Q: The target is a bacterial carrier domain-containing protein.

Target sequence: MSLLNKVLAILDRELNLQGKAMAFTEETKLRDSLPQLDSMAIVNVVTTLEERFGFEFPEDQLDGAIFETVGTLLSCLNHLLPNEPNNGAAA

Starting nanobody, numbered sequentially along the chain: QLQLVESGGGLVQAGGSMRLSCAASGFIGRALVGWHRQAPGKQRELVAKIFRRLTFYDDSVKGRFTISRDNTKNTVYLQMNSLKVEDTAVYYCAATVKRGGISTEYWGQGTQVTVSS

Computed backbone of the complex, before any changes:
């Protein structure tokens, strides 16, 4: 299962969207577009992501921008989830 | 039990600035912490919240108020700039701690902010 589909399943469950999140795309707006995504829902999604993927968001990376769209969230997770050591140029 | 103590309230002229502090008796770095306010005769309303580095503001205070956190002091701050008479209220600190799917909410006693014209 793709990272996208795993993330959509978490959003669907934590926000009780009854399958509707599985139709989201990377362009789908999250903050300001989903009334279910309030401050507590963000806490729930963050804690579930950390538990399911076995990582912690670095203190400086949980800002408001990561919840702008599904794509911004997915991009953040791709950078945090190791497939291999960060082997690209750090710059 | 987590205890929250607000400080920094008082009297300030319109257009002025004030900083509120919320000191916690324990670690709040992973809690959802926020400020609410209640003006006379009105319902309590959200002002701002912070979770990790994520911040949330009511539209009425965006651009004027800034919430921040200092985890070494277990303290959350509300910097209030460009104050208006309608900001007059009792300001309450609240923290929500989630553990194992259970959320517990703690409240401070409040601090009065009075903005005079």
């Amino acid at each position: 299962m793709s990272l996208l589909n795993k993330v959509l399943a978490i959003l669907d469950r934590e926000l009780n969207l009854q399958g509707k999140a599985m139709a989201f795309t990377e362009e789908t707006k999250l903050r300001d577009s989903l009334p279910q995504l309030d401050s507590m829902a963000i806490v729930n999604v963050v804690t579930t992501l950390e538990e399911r993927f076995g990582f912690e968001f670095p203190e400086d990376q949980l800002d408001g921008a990561i919840f702008e769209t599904v794509g911004t969230l997915l991009s953040c997770l791709n950078h945090l989830l190791p497939n291999e050591p960060n082997n690209g140029a750090a710059a | 039990q987590l205890q929250l103590v607000e400080s920094g309230g008082g009297l300030v002229q319109a257009g002025g600035s004030m900083r509120l502090s919320c000191a916690a008796s324990g670690f709040i770095g992973r809690a959802l912490v926020g400020w609410h306010r209640q003006a006379p005769g009105k319902q309590r309303e959200l002002v701002a919240k912070i979770f990790r580095r994520l911040t949330f503001y009511d539209d009425s205070v965006k651009g004027r108020f800034t919430i921040s956190r200092d985890n070494t002091k277990n303290t959350v701050y509300l910097q209030m700039n460009s104050l208006k008479v309608e900001d007059t209220a009792v300001y309450y600190c609240a923290a929500t701690v989630k553990r194992g799917g259970i959320s517990t909410e703690y409240w401070g006693q409040g601090t009065q902010v009075t903005v005079s014209s």

A: All structures here are modeled, so every effect on binding is a prediction, not a measurement.

Q: What is the expected outcome of L54V/V97I relative to the starting binder?

A: Likely improved, and this mutant becomes the incumbent. In CDR2, L54 lies against target L62, D63 and F67, while the shorter valine meets D63 and G64. Position 97 in CDR3 has no steady target contact before or after. Valine may fit this patch better, but neither substitution is tested alone.

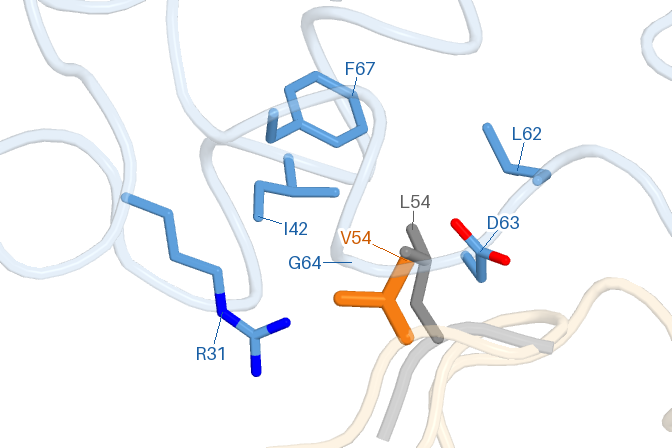
L54V beside target L62, D63, G64 and F67, with the old side chain gray, the new one orange and target residues blue. In every panel, a dashed line is a polar contact in that particular model; the text follows the consensus of the predictions, so the two can differ.

Q: Is L32V/F56Y likely to harm binding?

A: Yes, likely very harmful. L32 in CDR1 covers target S39, M40 and V43, and F56 in CDR2 rests on target S39 and I42. With both changed, the binder has no reliable placement. Either substitution could disturb the fit against this helix.

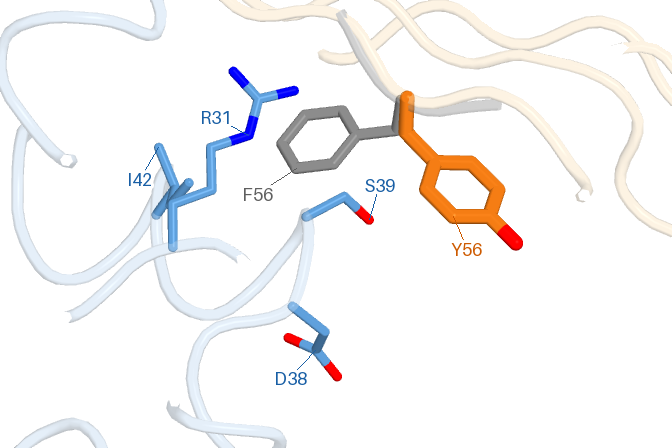
F56Y, overlaid on the earlier pose, near target S39 and I42.

Q: If the incumbent acquires V54K, which way does binding move?

A: Sharply downward, most likely. Valine sits against target D63 and G64, whereas the lysine mutant finds no convincing pose. Despite the nearby aspartate, a long, charged side chain seems unsuited to a spot that accommodates aliphatic ones.

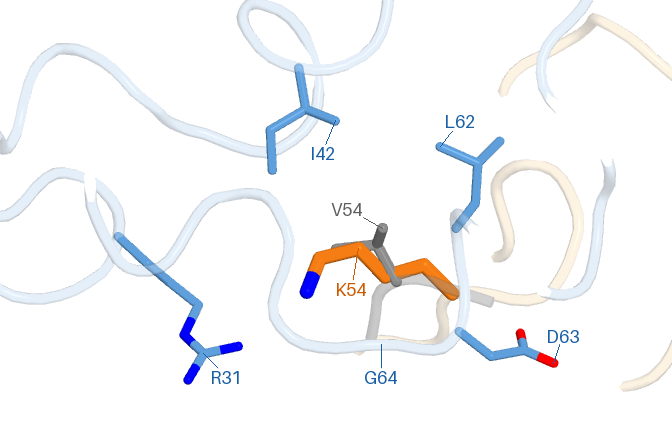
V54K near target L62, D63 and G64.

Q: Will F56V let the binder engage the target more strongly?

A: No, far less strongly, by prediction. The ring's contact with target S39 and I42 gives way to an uncertain complex. Valine is also hydrophobic, but probably too short to cover the same surface.

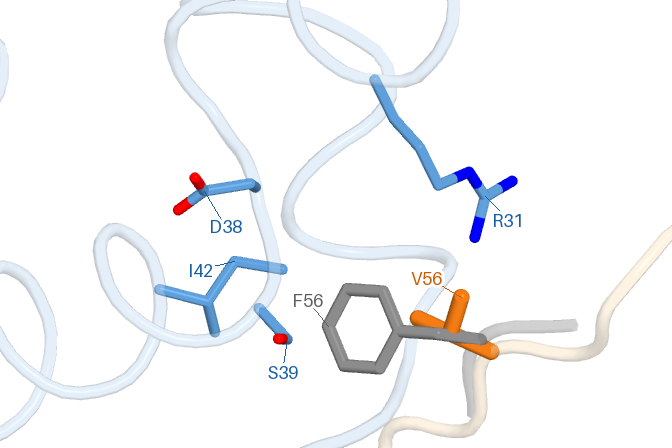
F56V near target D38, S39 and I42.

Q: How is L32W/F56M expected to compare with the incumbent?

A: Likely severely impaired. Both original side chains lean on the target helix around S39, and the mutant has no dependable binding mode. Tryptophan may crowd the helix, or methionine may be a poor replacement for a flat ring; their effects cannot be separated.

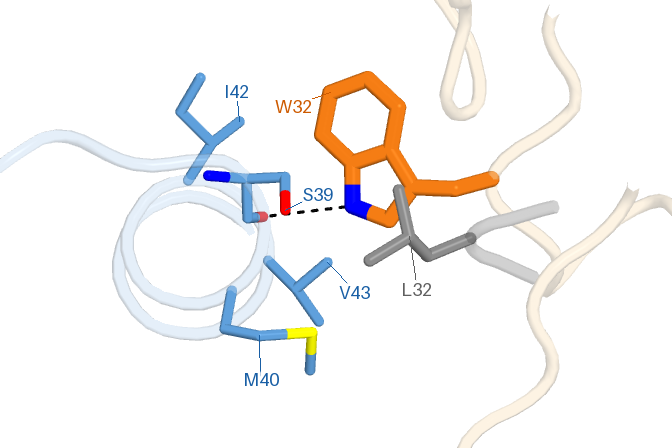
L32W near target S39, M40 and V43.

Q: Is F56Y alone likely to be harmful?

A: Yes, likely very harmful, even with binder L32 intact. Tyrosine adds only a hydroxyl to the ring facing target S39 and I42, yet no trustworthy pose remains. That hydroxyl may lack room or a hydrogen-bond partner.

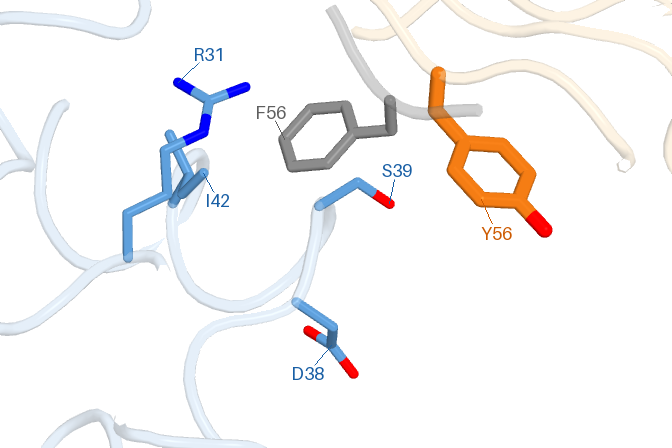
F56Y near target R31, D38, S39 and I42.

Q: Suppose the incumbent takes on R53H. Where does binding go?

A: Downward, most likely. R53 in CDR2 lies along target D60 and D63, and its backbone hydrogen-bonds to that of target L62. Histidine keeps that bond and the D63 contact, but trades D60 for a hydrogen bond to the target's E59 backbone. Binder R30 also loses its salt bridge to target E56. New contacts from binder V54 to target L62 and binder K98 to target M40 apparently do not compensate. Arginine's charge may better suit this acidic loop.

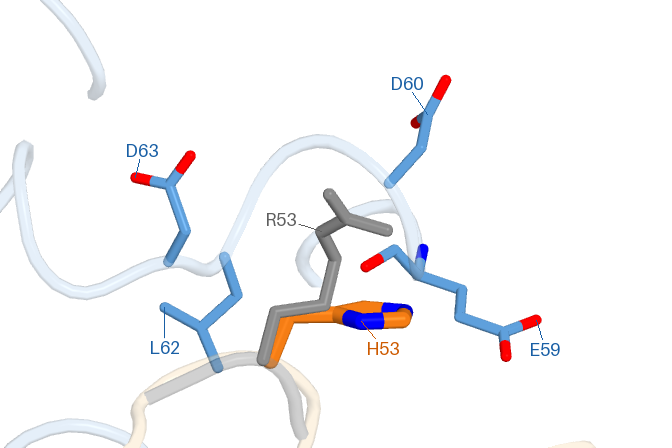
R53H near target E59, D60, L62 and D63.

Q: Will F51M strengthen binding?

A: No, it is predicted to weaken it greatly. F51 in CDR2 nestles against target I42, V43 and V46, and the methionine mutant cannot be placed with confidence. This hydrophobic helix face may need the shape and rigidity of a phenyl ring.

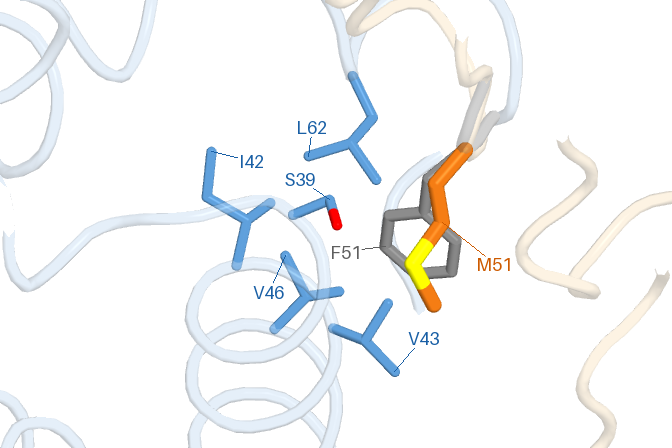
F51M, overlaid on the earlier pose, near target I42, V43 and V46.

Q: What is the forecast for F51W/R52K?

A: Likely much worse than the incumbent. Tryptophan keeps target V43 and V46 but exchanges I42 for L62. Next door, binder R52 touches target L62 and forms a salt bridge with E50; lysine touches E59 and L62 without that bridge. Binder R30 loses its bridges to target E50 and E56 too, although binder K98 gains target M40. The bulkier ring may shift the interface, but either substitution could be responsible.

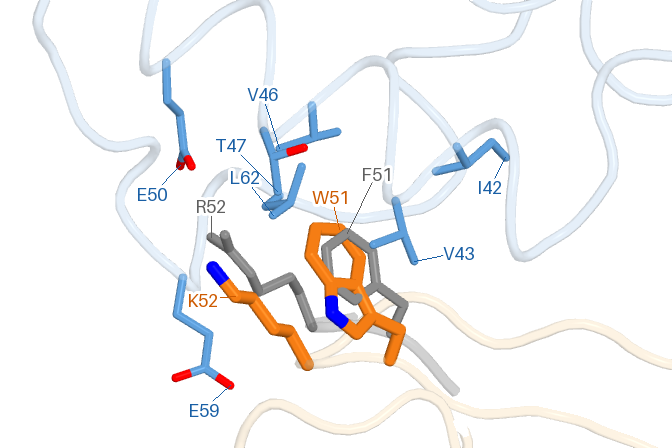
F51W/R52K near target V43, V46, E50, E59 and L62.

Q: Is V54I/T55S likely to hurt?

A: No, likely neutral, so the incumbent stays. Isoleucine adds target I42, L62 and F67 to valine's D63 and G64, yet the broader contact brings no evident gain. At CDR2 position 55, the backbone hydrogen bond to target R31 persists.

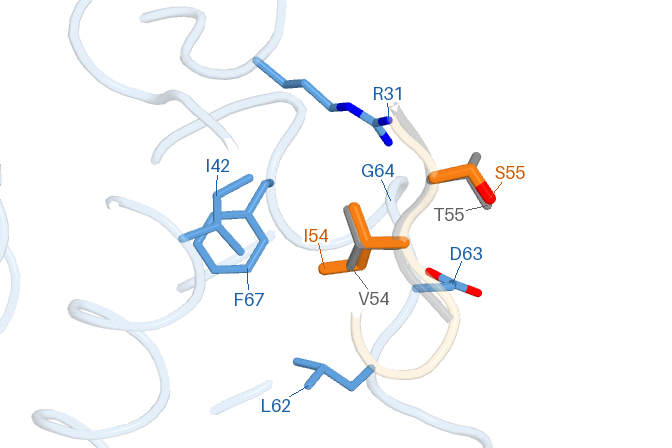
V54I/T55S near target R31, I42, L62, D63, G64 and F67.

Q: With T55Q, which direction would binding take?

A: Probably neither; it stays flat, and the incumbent keeps threonine. Glutamine makes the same backbone hydrogen bond to target R31, which plausibly explains why the side chain matters little.

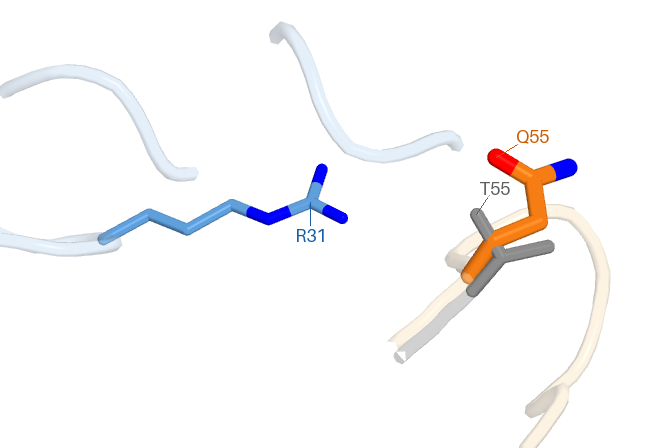
T55Q near target R31.

Q: Will R53V give a tighter hold on the target?

A: No, a much weaker one is expected. Valine touches target E59, L62 and D63, but loses D60 and the backbone bond to L62, while binder V54 slips off target G64. A short, branched, uncharged residue may spoil both the backbone pairing and the charge match.

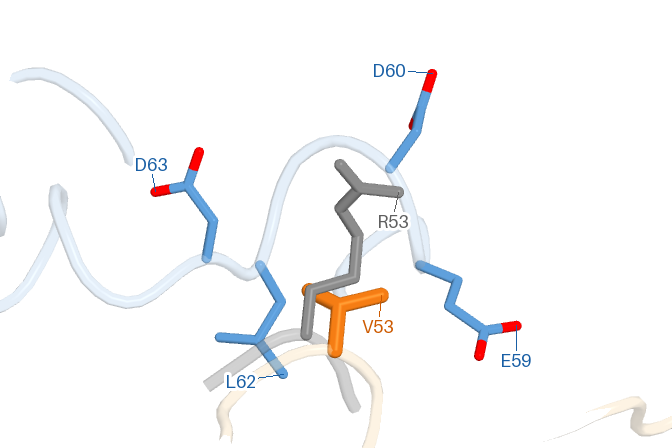
R53V near target E59, D60, L62 and D63.

Q: What outcome is expected for T96S/K98S?

A: Likely greatly impaired. In CDR3, K98 lies across target V43 and hydrogen-bonds to N44, whereas serine only grazes M40 and V43. Binder position 96 just brushes target M40 either way. The contacts point to lysine's lost reach, though the paired change cannot prove it.

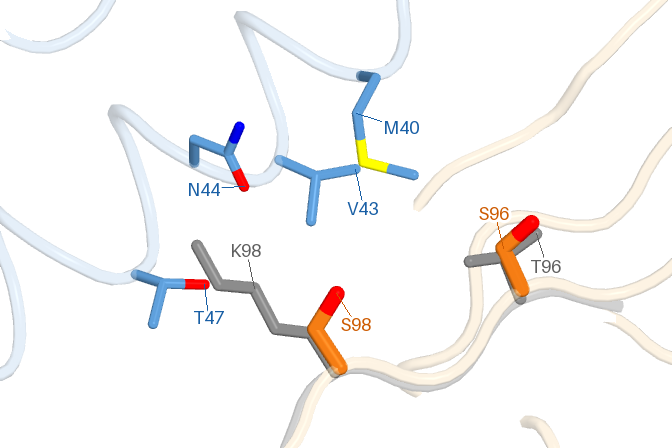
T96S/K98S near target M40, V43 and N44.

Q: Is R30L likely to damage binding?

A: Yes, likely harmful. R30 in CDR1 forms salt bridges with target E50 and E56. Leucine cannot pair with those carboxylates and makes no lasting target contact, which probably accounts for the decline.

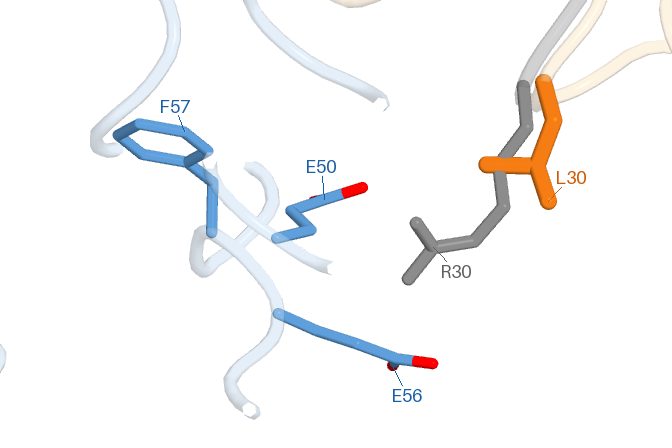
R30L near target E50, E56 and F57.

Q: If R52F enters the incumbent, how does binding shift?

A: Upward, most likely, making this mutant the new incumbent. Phenylalanine gives up the salt bridge to target E50, keeps L62 and spreads over F57, P58 and E59. Binder V54 gains target L62, while binder R30 loses its bridge to target E56. A ring fitted against this loop seems to outweigh the lost charge pairs.

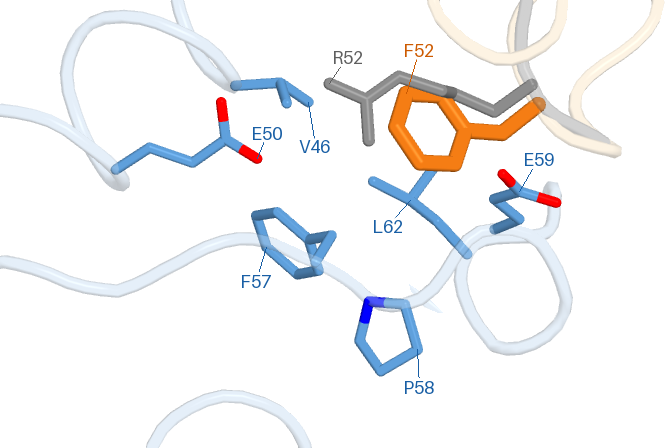
R52F near target E50, F57, P58, E59 and L62.

Q: Will F52L/F56Q make that incumbent bind more strongly?

A: No, far less strongly, as modeled. Leucine retains target E59 and L62 but loses F57 and P58. Glutamine hydrogen-bonds to target S39, including its backbone, in place of the ring's packing against S39 and I42. Elsewhere, binder F27 leaves target E59, binder F51 leaves target I42, and binder K49 touches target S39 without its former hydrogen bond, though binder L32 gains target M40. The new polar bonds seemingly cannot offset removing both rings.

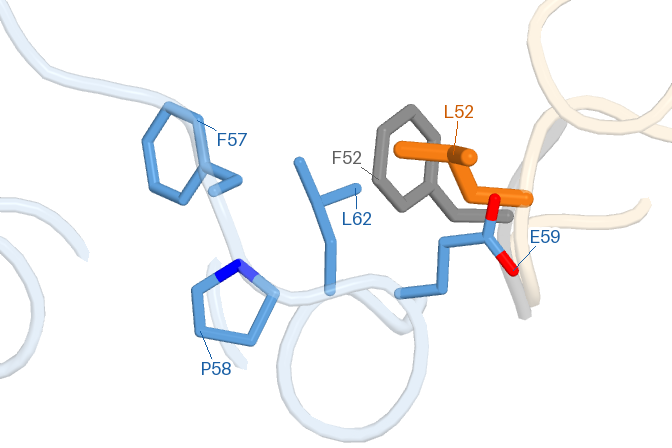
F52L near target F57, P58, E59 and L62.

Q: How is F51R expected to fare against the incumbent?

A: Likely much worse. The ring's contacts with target I42, V43 and V46 give way to no credible pose, presumably because burying a charge on that nonpolar patch is costly.

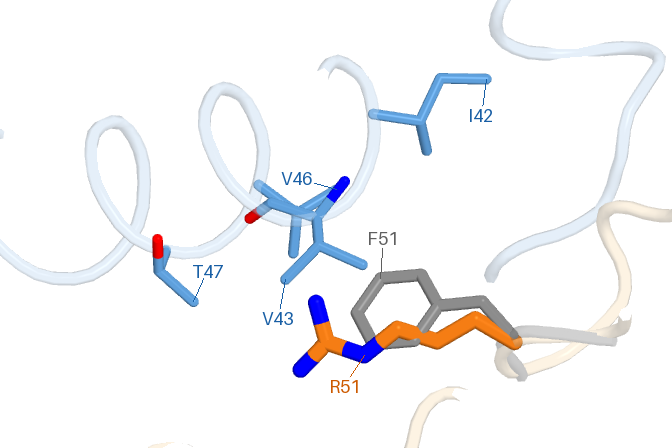
F51R, overlaid on the earlier pose, near target I42, V43 and V46.

Q: Which design comes out best overall?

A: The one carrying R52F/L54V/V97I. It is predicted to bind far better than the start, with a confidently modeled interface.

Its sequence: QLQLVESGGGLVQAGGSMRLSCAASGFIGRALVGWHRQAPGKQRELVAKIFFRVTFYDDSVKGRFTISRDNTKNTVYLQMNSLKVEDTAVYYCAATIKRGGISTEYWGQGTQVTVSS

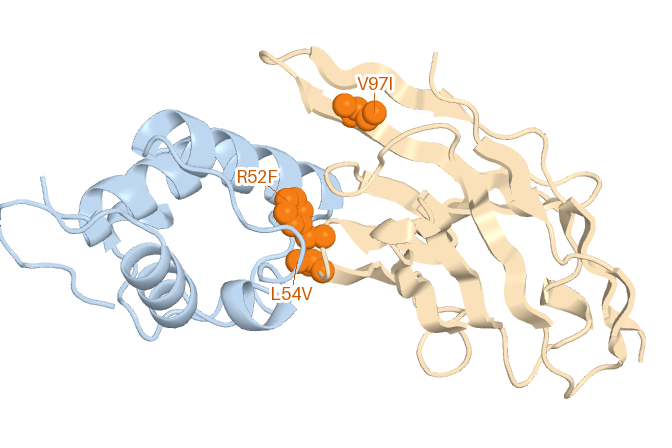
The whole final complex, with the target pale blue, the binder pale orange and side chains that differ from the start as orange spheres.

Q: What does this target want from a binder?

A: The predictions favor a hydrophobic CDR2 center. Binder F51 and F56, joined by L32 from CDR1, cover the target helix from S39 to V46, while binder F52 lies on the target loop from F57 to L62. Binder position 54 suits a compact aliphatic residue such as valine or isoleucine, and position 55, which bonds through its backbone, tolerates threonine, serine or glutamine.

Around that center, they favor long, positive side chains: binder R30 for target E50, binder R53 along target D60 and D63 with its backbone paired to L62, and probably binder K98 for target N44. They argue against shortening those residues, putting a positive charge at binder position 51 or 54, or replacing F51 or F56, even with a change as small as F56Y.